# Designing a minibinder for translation initiation factor IF-1

Target, translation initiation factor IF-1: MAKQSAIEQDGVIVEALSNAMFRVELENGHEITAHISGKMRMHYIKILPGDKVRVEMSPYDLSKGRIVFRYK

Starting binder: SYEVRRELRRILRNGETIHDKRLRRVRGNPRKRRRLLGLLDLAVQLIREIDDVAHVRRIARQLLRRAREVVNAPQ

Structure prediction before any mutation:
Amino acid sequence: MAKQSAIEQDGVIVEALSNAMFRVELENGHEITAHISGKMRMHYIKILPGDKVRVEMSPYDLSKGRIVFRYK
Amino acid sequence: SYEVRRELRRILRNGETIHDKRLRRVRGNPRKRRRLLGLLDLAVQLIREIDDVAHVRRIARQLLRRAREVVNAPQ
């Protein structure tokens, strides 16, 4: 398999954790812990419970992902 | 290869049978049931993108472990 984009899922922020980590409930019902992407952190994007987000899933850990976009 | 991934998906189908037993155990808890179904859905999506046997086996082991955590969670 060539290097490809991570699998992406949409979800909603359930809870803010420490150090820019968030609990996210994906649209399919699965719950993960996700960190905010470096790009979003550089742009000072604020993430709050209830925000809809797009997550890149870890290919190695079913319960981890990276938040790459916040929907308006 | 697709043939290797198909064989390993068959191995994960056995794990799906175990997952169905857990779904019965939590059928009175819609939130846990939804979480288990979502967990299985993600595992299947990831495996479809993997062509490394060791990697598929790691995802299969995680699926079983995470499913147990959902069942045993306090809420």
């Amino acid at each position: 398999m060539a290097k490809q984009s991570a699998i992406e899922q949409d979800g909603v922020i359930v809870e803010a954790l420490s150090n820019a980590m968030f609990r996210v409930e994906l649209e399919n019902g699965h719950e993960i812990t996700a960190h905010i992407s470096g790009k979003m952190r550089m742009h000072y994007i604020k993430i709050l419970p209830g925000d809809k987000v797009r997550v890149e899933m870890s290919p190695y850990d079913l319960s981890k992902g990276r938040i790459v976009f916040r929907y308006k | 290869s697709y043939e290797v991934r198909r064989e390993l998906r068959r191995i994960l189908r056995n794990g799906e049978t175990i997952h169905d037993k857990r779904l019965r155990r939590v059928r009175g808890n819609p939130r846990k049931r939804r979480r288990l179904l979502g967990l299985l859905d993600l595992a299947v999506q990831l495996i479809r993108e993997i062509d490394d046997v060791a990697h598929v086996r790691r995802i299969a082991r995680q699926l079983l472990r995470r499913a147990r955590e959902v069942v045993n969670a306090p809420q």

Every structure and every verdict on binding here is a computed prediction, not a measurement.

## Helix 3 and the target-facing side of helix 2

What happens when binder Gln62, in helix 3, is replaced with Leu?

Prediction: The design ranks far worse than the starting binder, which remains the template, meaning the best design so far. Gln62 hydrogen bonds to the backbone of target Tyr60 and Leu62. A leucine side chain cannot do this, which may explain why the variant has no reliably modelled binding position.

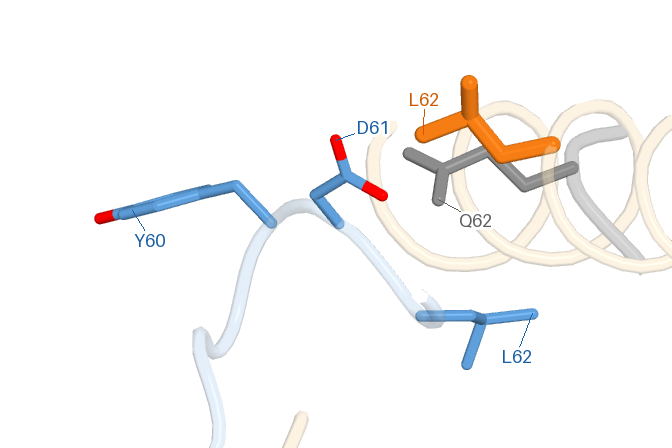
Binder Gln62 to Leu, overlaid on the template's pose near target Tyr60, Asp61 and Leu62, with the old side chain gray, the new one orange and target residues blue. Only one of the repeated predictions is pictured each time, with dashes for its possible hydrogen bonds; the text counts only contacts that most of the models share.

How does the binder fare with Arg34 to Tyr and Leu42 to Phe, both in helix 2?

Prediction: The pair is predicted to be very damaging. In the template, Arg34 forms a salt bridge with target Glu25, and Leu42 nestles against target His30, Met57 and Leu62. The variant cannot be placed with confidence, and this design cannot tell us which replacement is responsible.

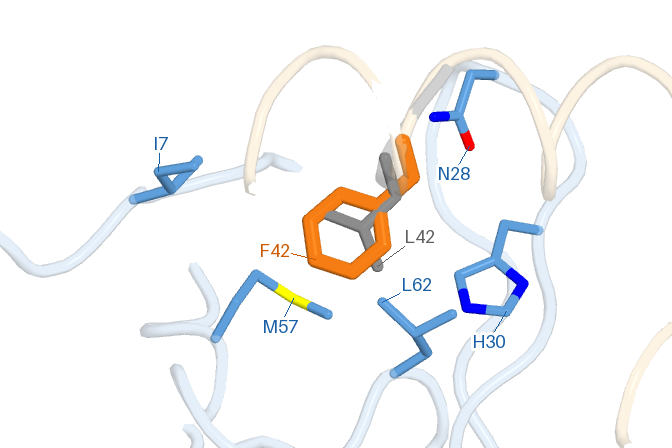
Binder Leu42 to Phe, with target His30, Met57 and Leu62.

What about binder Ala43 to Glu in helix 2, with Asp51 to Met in a loop?

Prediction: The modelled interaction gets much weaker, and its geometry becomes uncertain. Ala43 touches target Leu62, whereas Asp51 has no consistent partner. Putting a charge beside that leucine is a plausible cause, though neither replacement is tested alone.

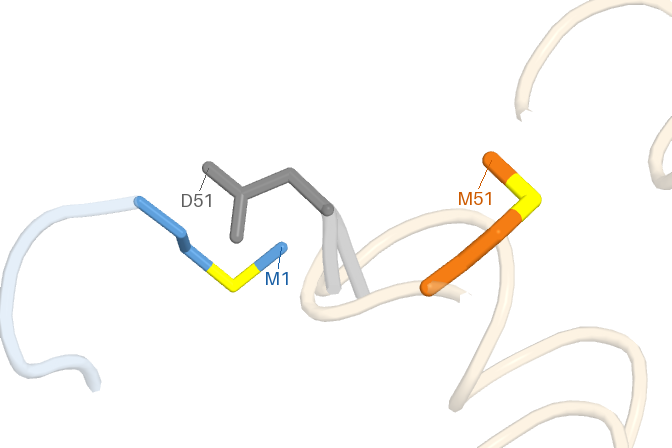
Binder Asp51 to Met, overlaid on the template's pose, with target Met1.

What does binder Leu46 to Phe do in helix 2?

Prediction: It is predicted to stabilize the complex, and this design becomes the template. Leucine contacts target Ile7 and Leu62; the ring keeps both and also reaches Met57, Ser58, Pro59 and Asp61. It appears to fill a partly hydrophobic surface that leucine covers incompletely.

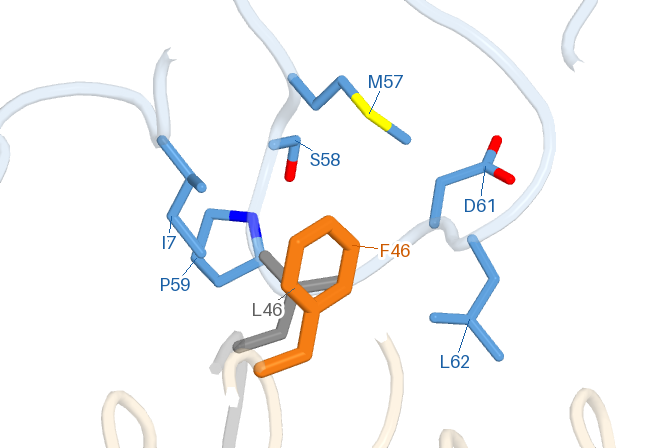
Binder Leu46 to Phe, among target Ile7, Met57, Pro59 and Leu62.

What follows from reversing a charge in helix 2, binder Arg34 to Glu?

Prediction: This design ranks far worse. The salt bridge to target Glu25 gives way to two neighbouring negative charges, which probably repel. Binder Asp41 also loses its hydrogen bond to target Asn28.

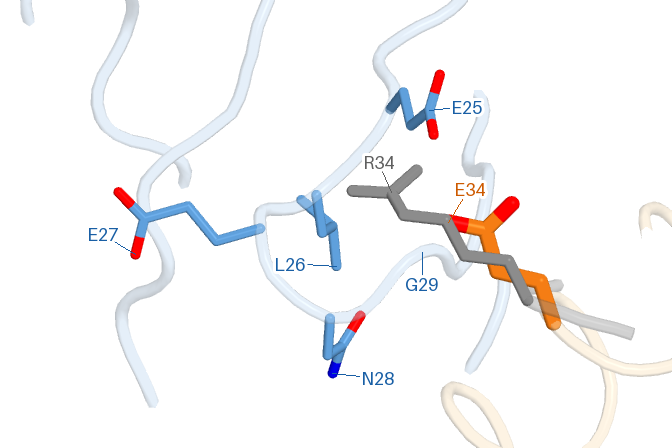
Binder Arg34 to Glu, beside the target stretch from Glu25 to Gly29.

## Around target Pro59 and the neighbouring strands

How does binder His55 to Ile, in helix 3, compare with the template?

Prediction: The modelled interaction gets stronger, so Ile55 is carried forward. Histidine rests against target Tyr60, while isoleucine lies against Pro59, whose nonpolar ring plausibly suits it. Binder Arg58 also gains a hydrogen bond to the backbone of target Tyr60, so part of the benefit may be indirect.

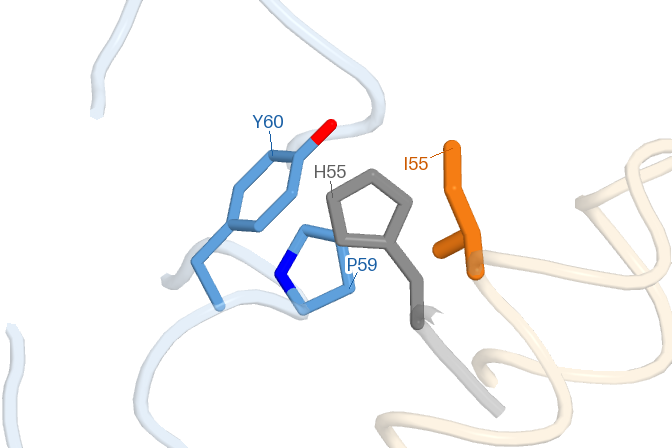
Binder His55 to Ile, with target Pro59 and Tyr60.

Suppose the binder takes Leu37 to Phe in helix 2 and Ile50 to Lys in the loop. What then?

Prediction: The design ranks worse. Either residue at position 37 only grazes target Asn28. Lys50 keeps isoleucine's contact with target Pro59 and adds a hydrogen bond to the backbone of target Ser5. These contacts do not explain the decline.

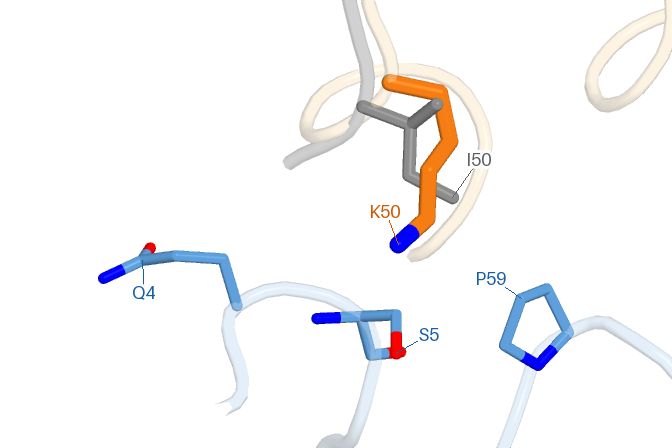
Binder Ile50 to Lys, near target Gln4, Ser5 and Pro59.

What does binder Leu42 to Phe do on its own?

Prediction: It is predicted to destabilize the complex greatly, leaving no dependable binding arrangement. Leu42 sits among target Gln9, His30, Met57 and Leu62, where a ring may be too bulky. The same replacement helps at binder position 46, so the value of extra size depends on the site.

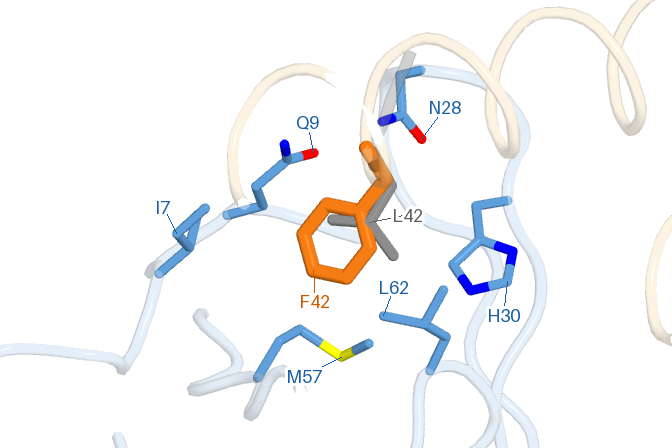
Binder Leu42 to Phe, among target Gln9, His30, Met57 and Leu62.

How do binder Arg34 to Lys in helix 2 and Arg58 to Ile in helix 3 fare together?

Prediction: The modelled interaction gets weaker. Lys34 preserves the salt bridge to target Glu25. Ile58 still touches target Tyr60 but lacks arginine's hydrogen bond to its backbone. That loss is a reasonable suspect, although the shorter lysine may also matter.

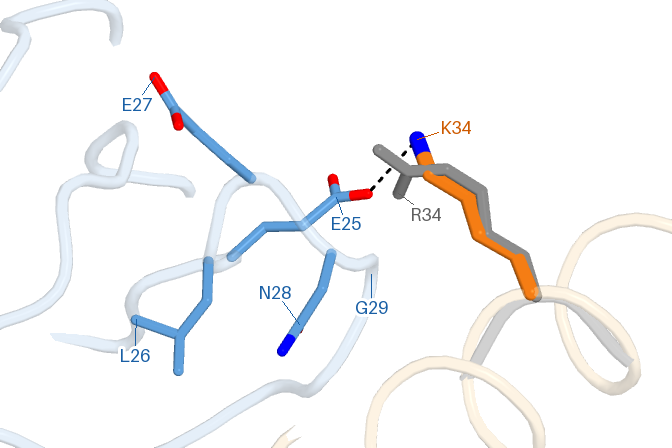
Binder Arg34 to Lys, beside target Glu25 through Gly29.

What if binder Phe46 to Leu, a reversion, accompanies Arg58 to Tyr?

Prediction: The design ranks far worse and has no trustworthy placement. It gives up the ring that spans target Ile7, Met57 and Pro59, along with the arginine that bonds to the backbone of target Tyr60. Leucine has already ranked below phenylalanine here, but the starting binder docks with it, so Tyr58 may contribute too.

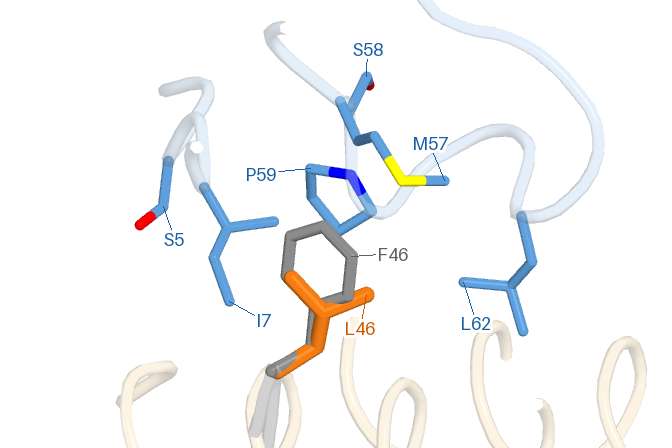
Binder Phe46 to Leu, with target Ile7, Met57, Pro59 and Leu62.

## The middle of helix 2

What is the effect of binder Leu39 to Gln?

Prediction: The replacement is predicted to be highly damaging. Leu39 only brushes target His30 and Leu62, yet with glutamine the binder finds no convincing position. Such light contacts hardly explain this; perhaps leucine shelters the hydrophobic patch or supports the binder's own fold.

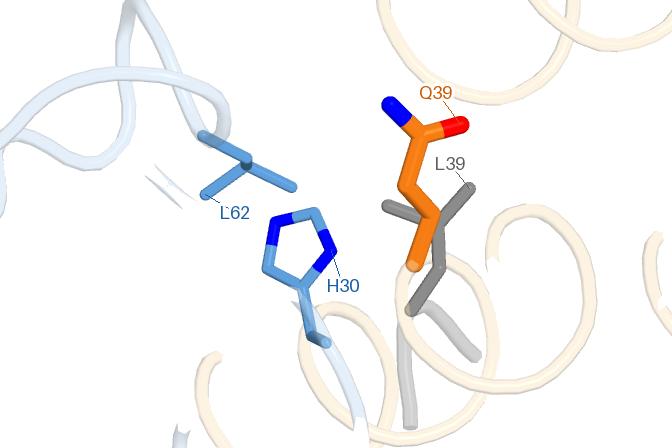
Binder Leu39 to Gln, near target His30 and Leu62.

One position earlier, what comes of binder Gly38 to Asp?

Prediction: The modelled interaction becomes far weaker, with no clear docking geometry. The backbone of Gly38 hydrogen bonds to target Asn28. Having no side chain probably permits a close approach that aspartate would obstruct.

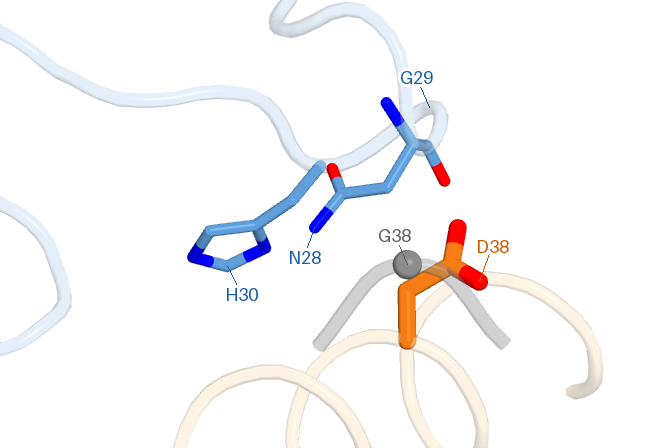
Binder Gly38 to Asp, with target Asn28, Gly29 and His30.

Where does a binder with Leu37 to Tyr and Leu42 to Asn rank?

Prediction: It ranks far worse than the template. Position 37 still just skims target Asn28. Asn42 hydrogen bonds to target Gln9 and Asn28 but lacks leucine's packing against Met57 and Leu62. The new bonds seem a poor exchange for hydrophobic contact, although Tyr37 could share the blame.

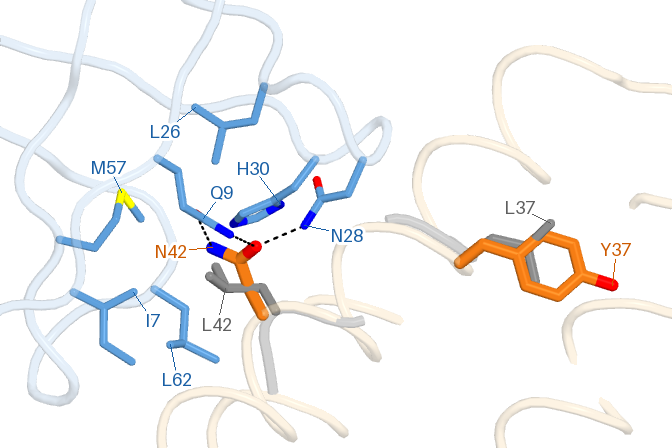
Binder Leu42 to Asn and Leu37 to Tyr, with target Gln9, Asn28, Met57 and Leu62.

## Helix 3 and the target loop from Tyr60 to Ser63

What results from binder Gly15 to Ala in helix 1, plus Arg66 to Tyr in helix 3?

Prediction: The pair is predicted to be advantageous, and both enter the template. Arginine's salt bridge to target Asp61 becomes a hydrogen bond from tyrosine, which lies against target Leu62 as well as Ser63. Position 15 makes no lasting target contact, but alanine generally favors a helix more than glycine does. Either effect could account for the gain.

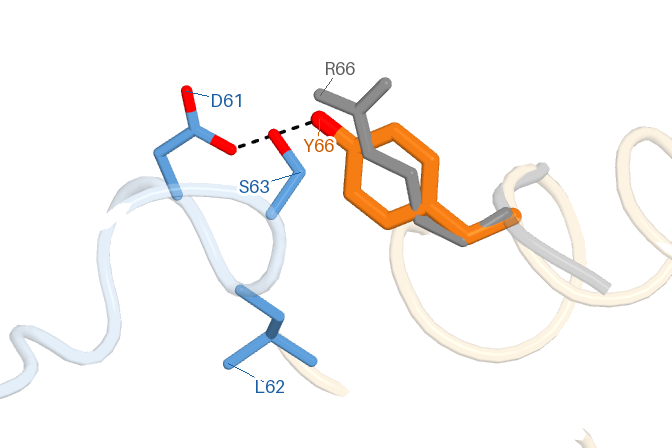
Binder Arg66 to Tyr, beside target Asp61, Leu62 and Ser63.

And binder Arg58 to His with Ala67 to Ser, both in helix 3?

Prediction: This design ranks better and becomes the template. Like arginine, His58 touches target Tyr60 and hydrogen bonds to its backbone. Neither residue at position 67 engages the target consistently, so the contacts leave the improvement unexplained.

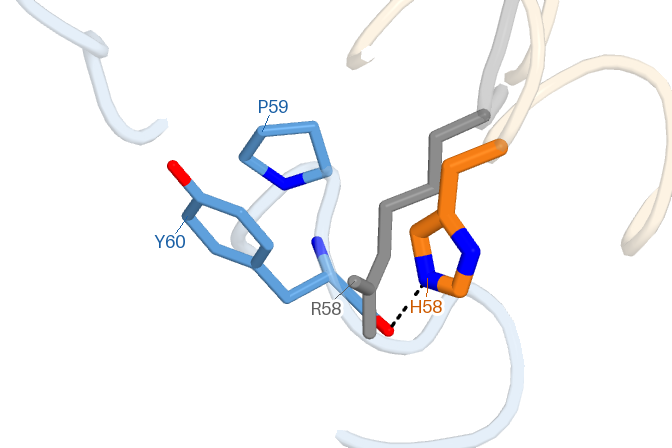
Binder Arg58 to His, with target Pro59 and Tyr60.

## Helix 2 along the target's strands

How does the complex respond to binder Leu39 to Asn?

Prediction: The replacement is predicted to destabilize it. In this template, Leu39 packs against target His30 and Leu62, whereas asparagine offers only a hydrogen bond to His30. Binder Arg31 also loses its salt bridge to target Glu31. Together with the glutamine result, this suggests that position 39 prefers a nonpolar side chain.

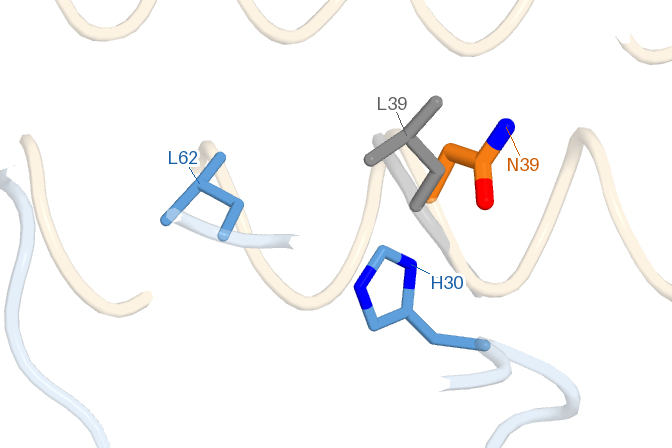
Binder Leu39 to Asn, near target His30 and Leu62.

What happens with binder Arg31 to Pro and Gln45 to Asn?

Prediction: The modelled interaction weakens. Pro31 forfeits the salt bridge to target Glu31. Gln45 touches target Ile7 and hydrogen bonds to Gln9, but the shorter asparagine scarcely reaches either. Both losses could matter, and a new salt bridge from binder Arg35 to target Glu25 apparently does not compensate.

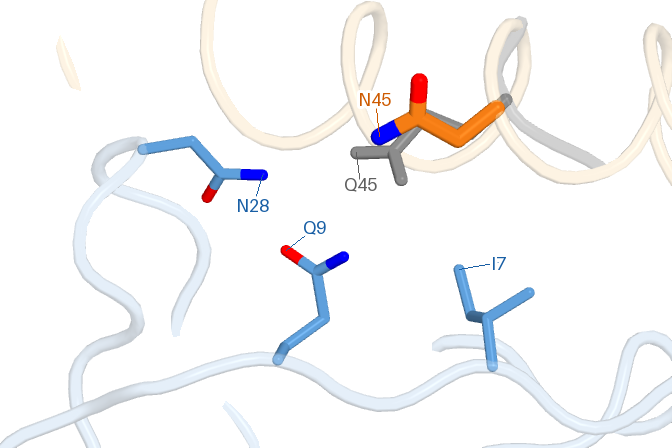
Binder Gln45 to Asn, with target Ile7, Gln9 and Asn28.

How does binder Gly38 to Gln fare?

Prediction: It ranks far worse, and the binder's position on the target becomes uncertain. Neutral glutamine fares poorly just as charged aspartate does, which points to a lack of room where the glycine backbone meets target Asn28.

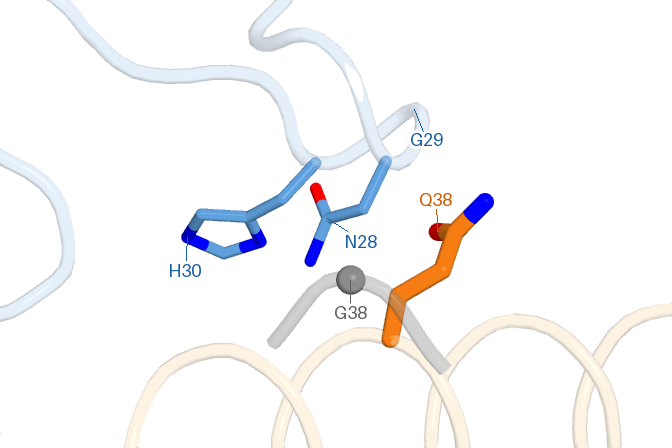
Binder Gly38 to Gln, beside target Asn28, Gly29 and His30.

## What IF-1 wants from a binder

The best design overall: SYEVRRELRRILRNAETIHDKRLRRVRGNPRKRRRLLGLLDLAVQFIREIDDVAIVRHIARQLLRYSREVVNAPQ

It carries Gly15 to Ala, Leu46 to Phe, His55 to Ile, Arg58 to His, Arg66 to Tyr and Ala67 to Ser. It ranks far better than the starting binder, and its interface is predicted with confidence.

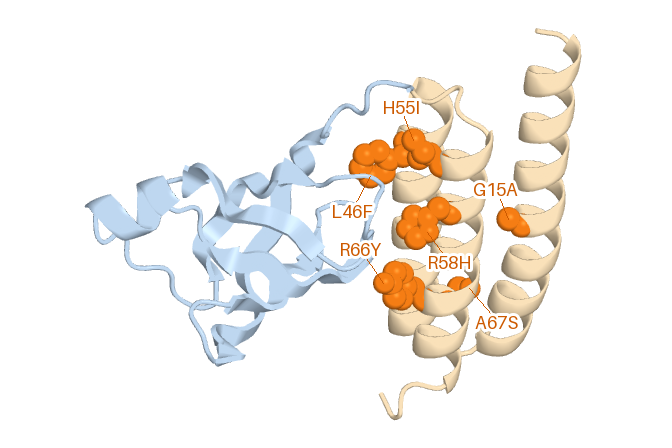
The whole final complex, with the target pale blue, the binder pale orange and side chains that differ from the start as orange spheres.

The predictions favor a closely fitted hydrophobic centre over target Ile7, Met57, Pro59 and Leu62. On the binder, that means phenylalanine at 46, isoleucine at 55 and leucine at 39 and 42, with glycine at 38 to let helix 2 approach target Asn28.

Around that centre, the favored designs keep polar partners: binder Arg31 and Arg34 for target Glu31 and Glu25, binder Gln45 for target Gln9, and binder His58, Gln62 and Tyr66 for hydrogen bonds to the target loop from Pro59 to Ser63. The evidence for binder positions 31, 45, 58 and 66 is less direct, because each changes only alongside another.

The predictions argue against an added side chain at binder position 38, a polar amide at 39, a bulky ring or probably a polar residue at 42, a negative charge at 34, and a nonpolar substitute for Gln62.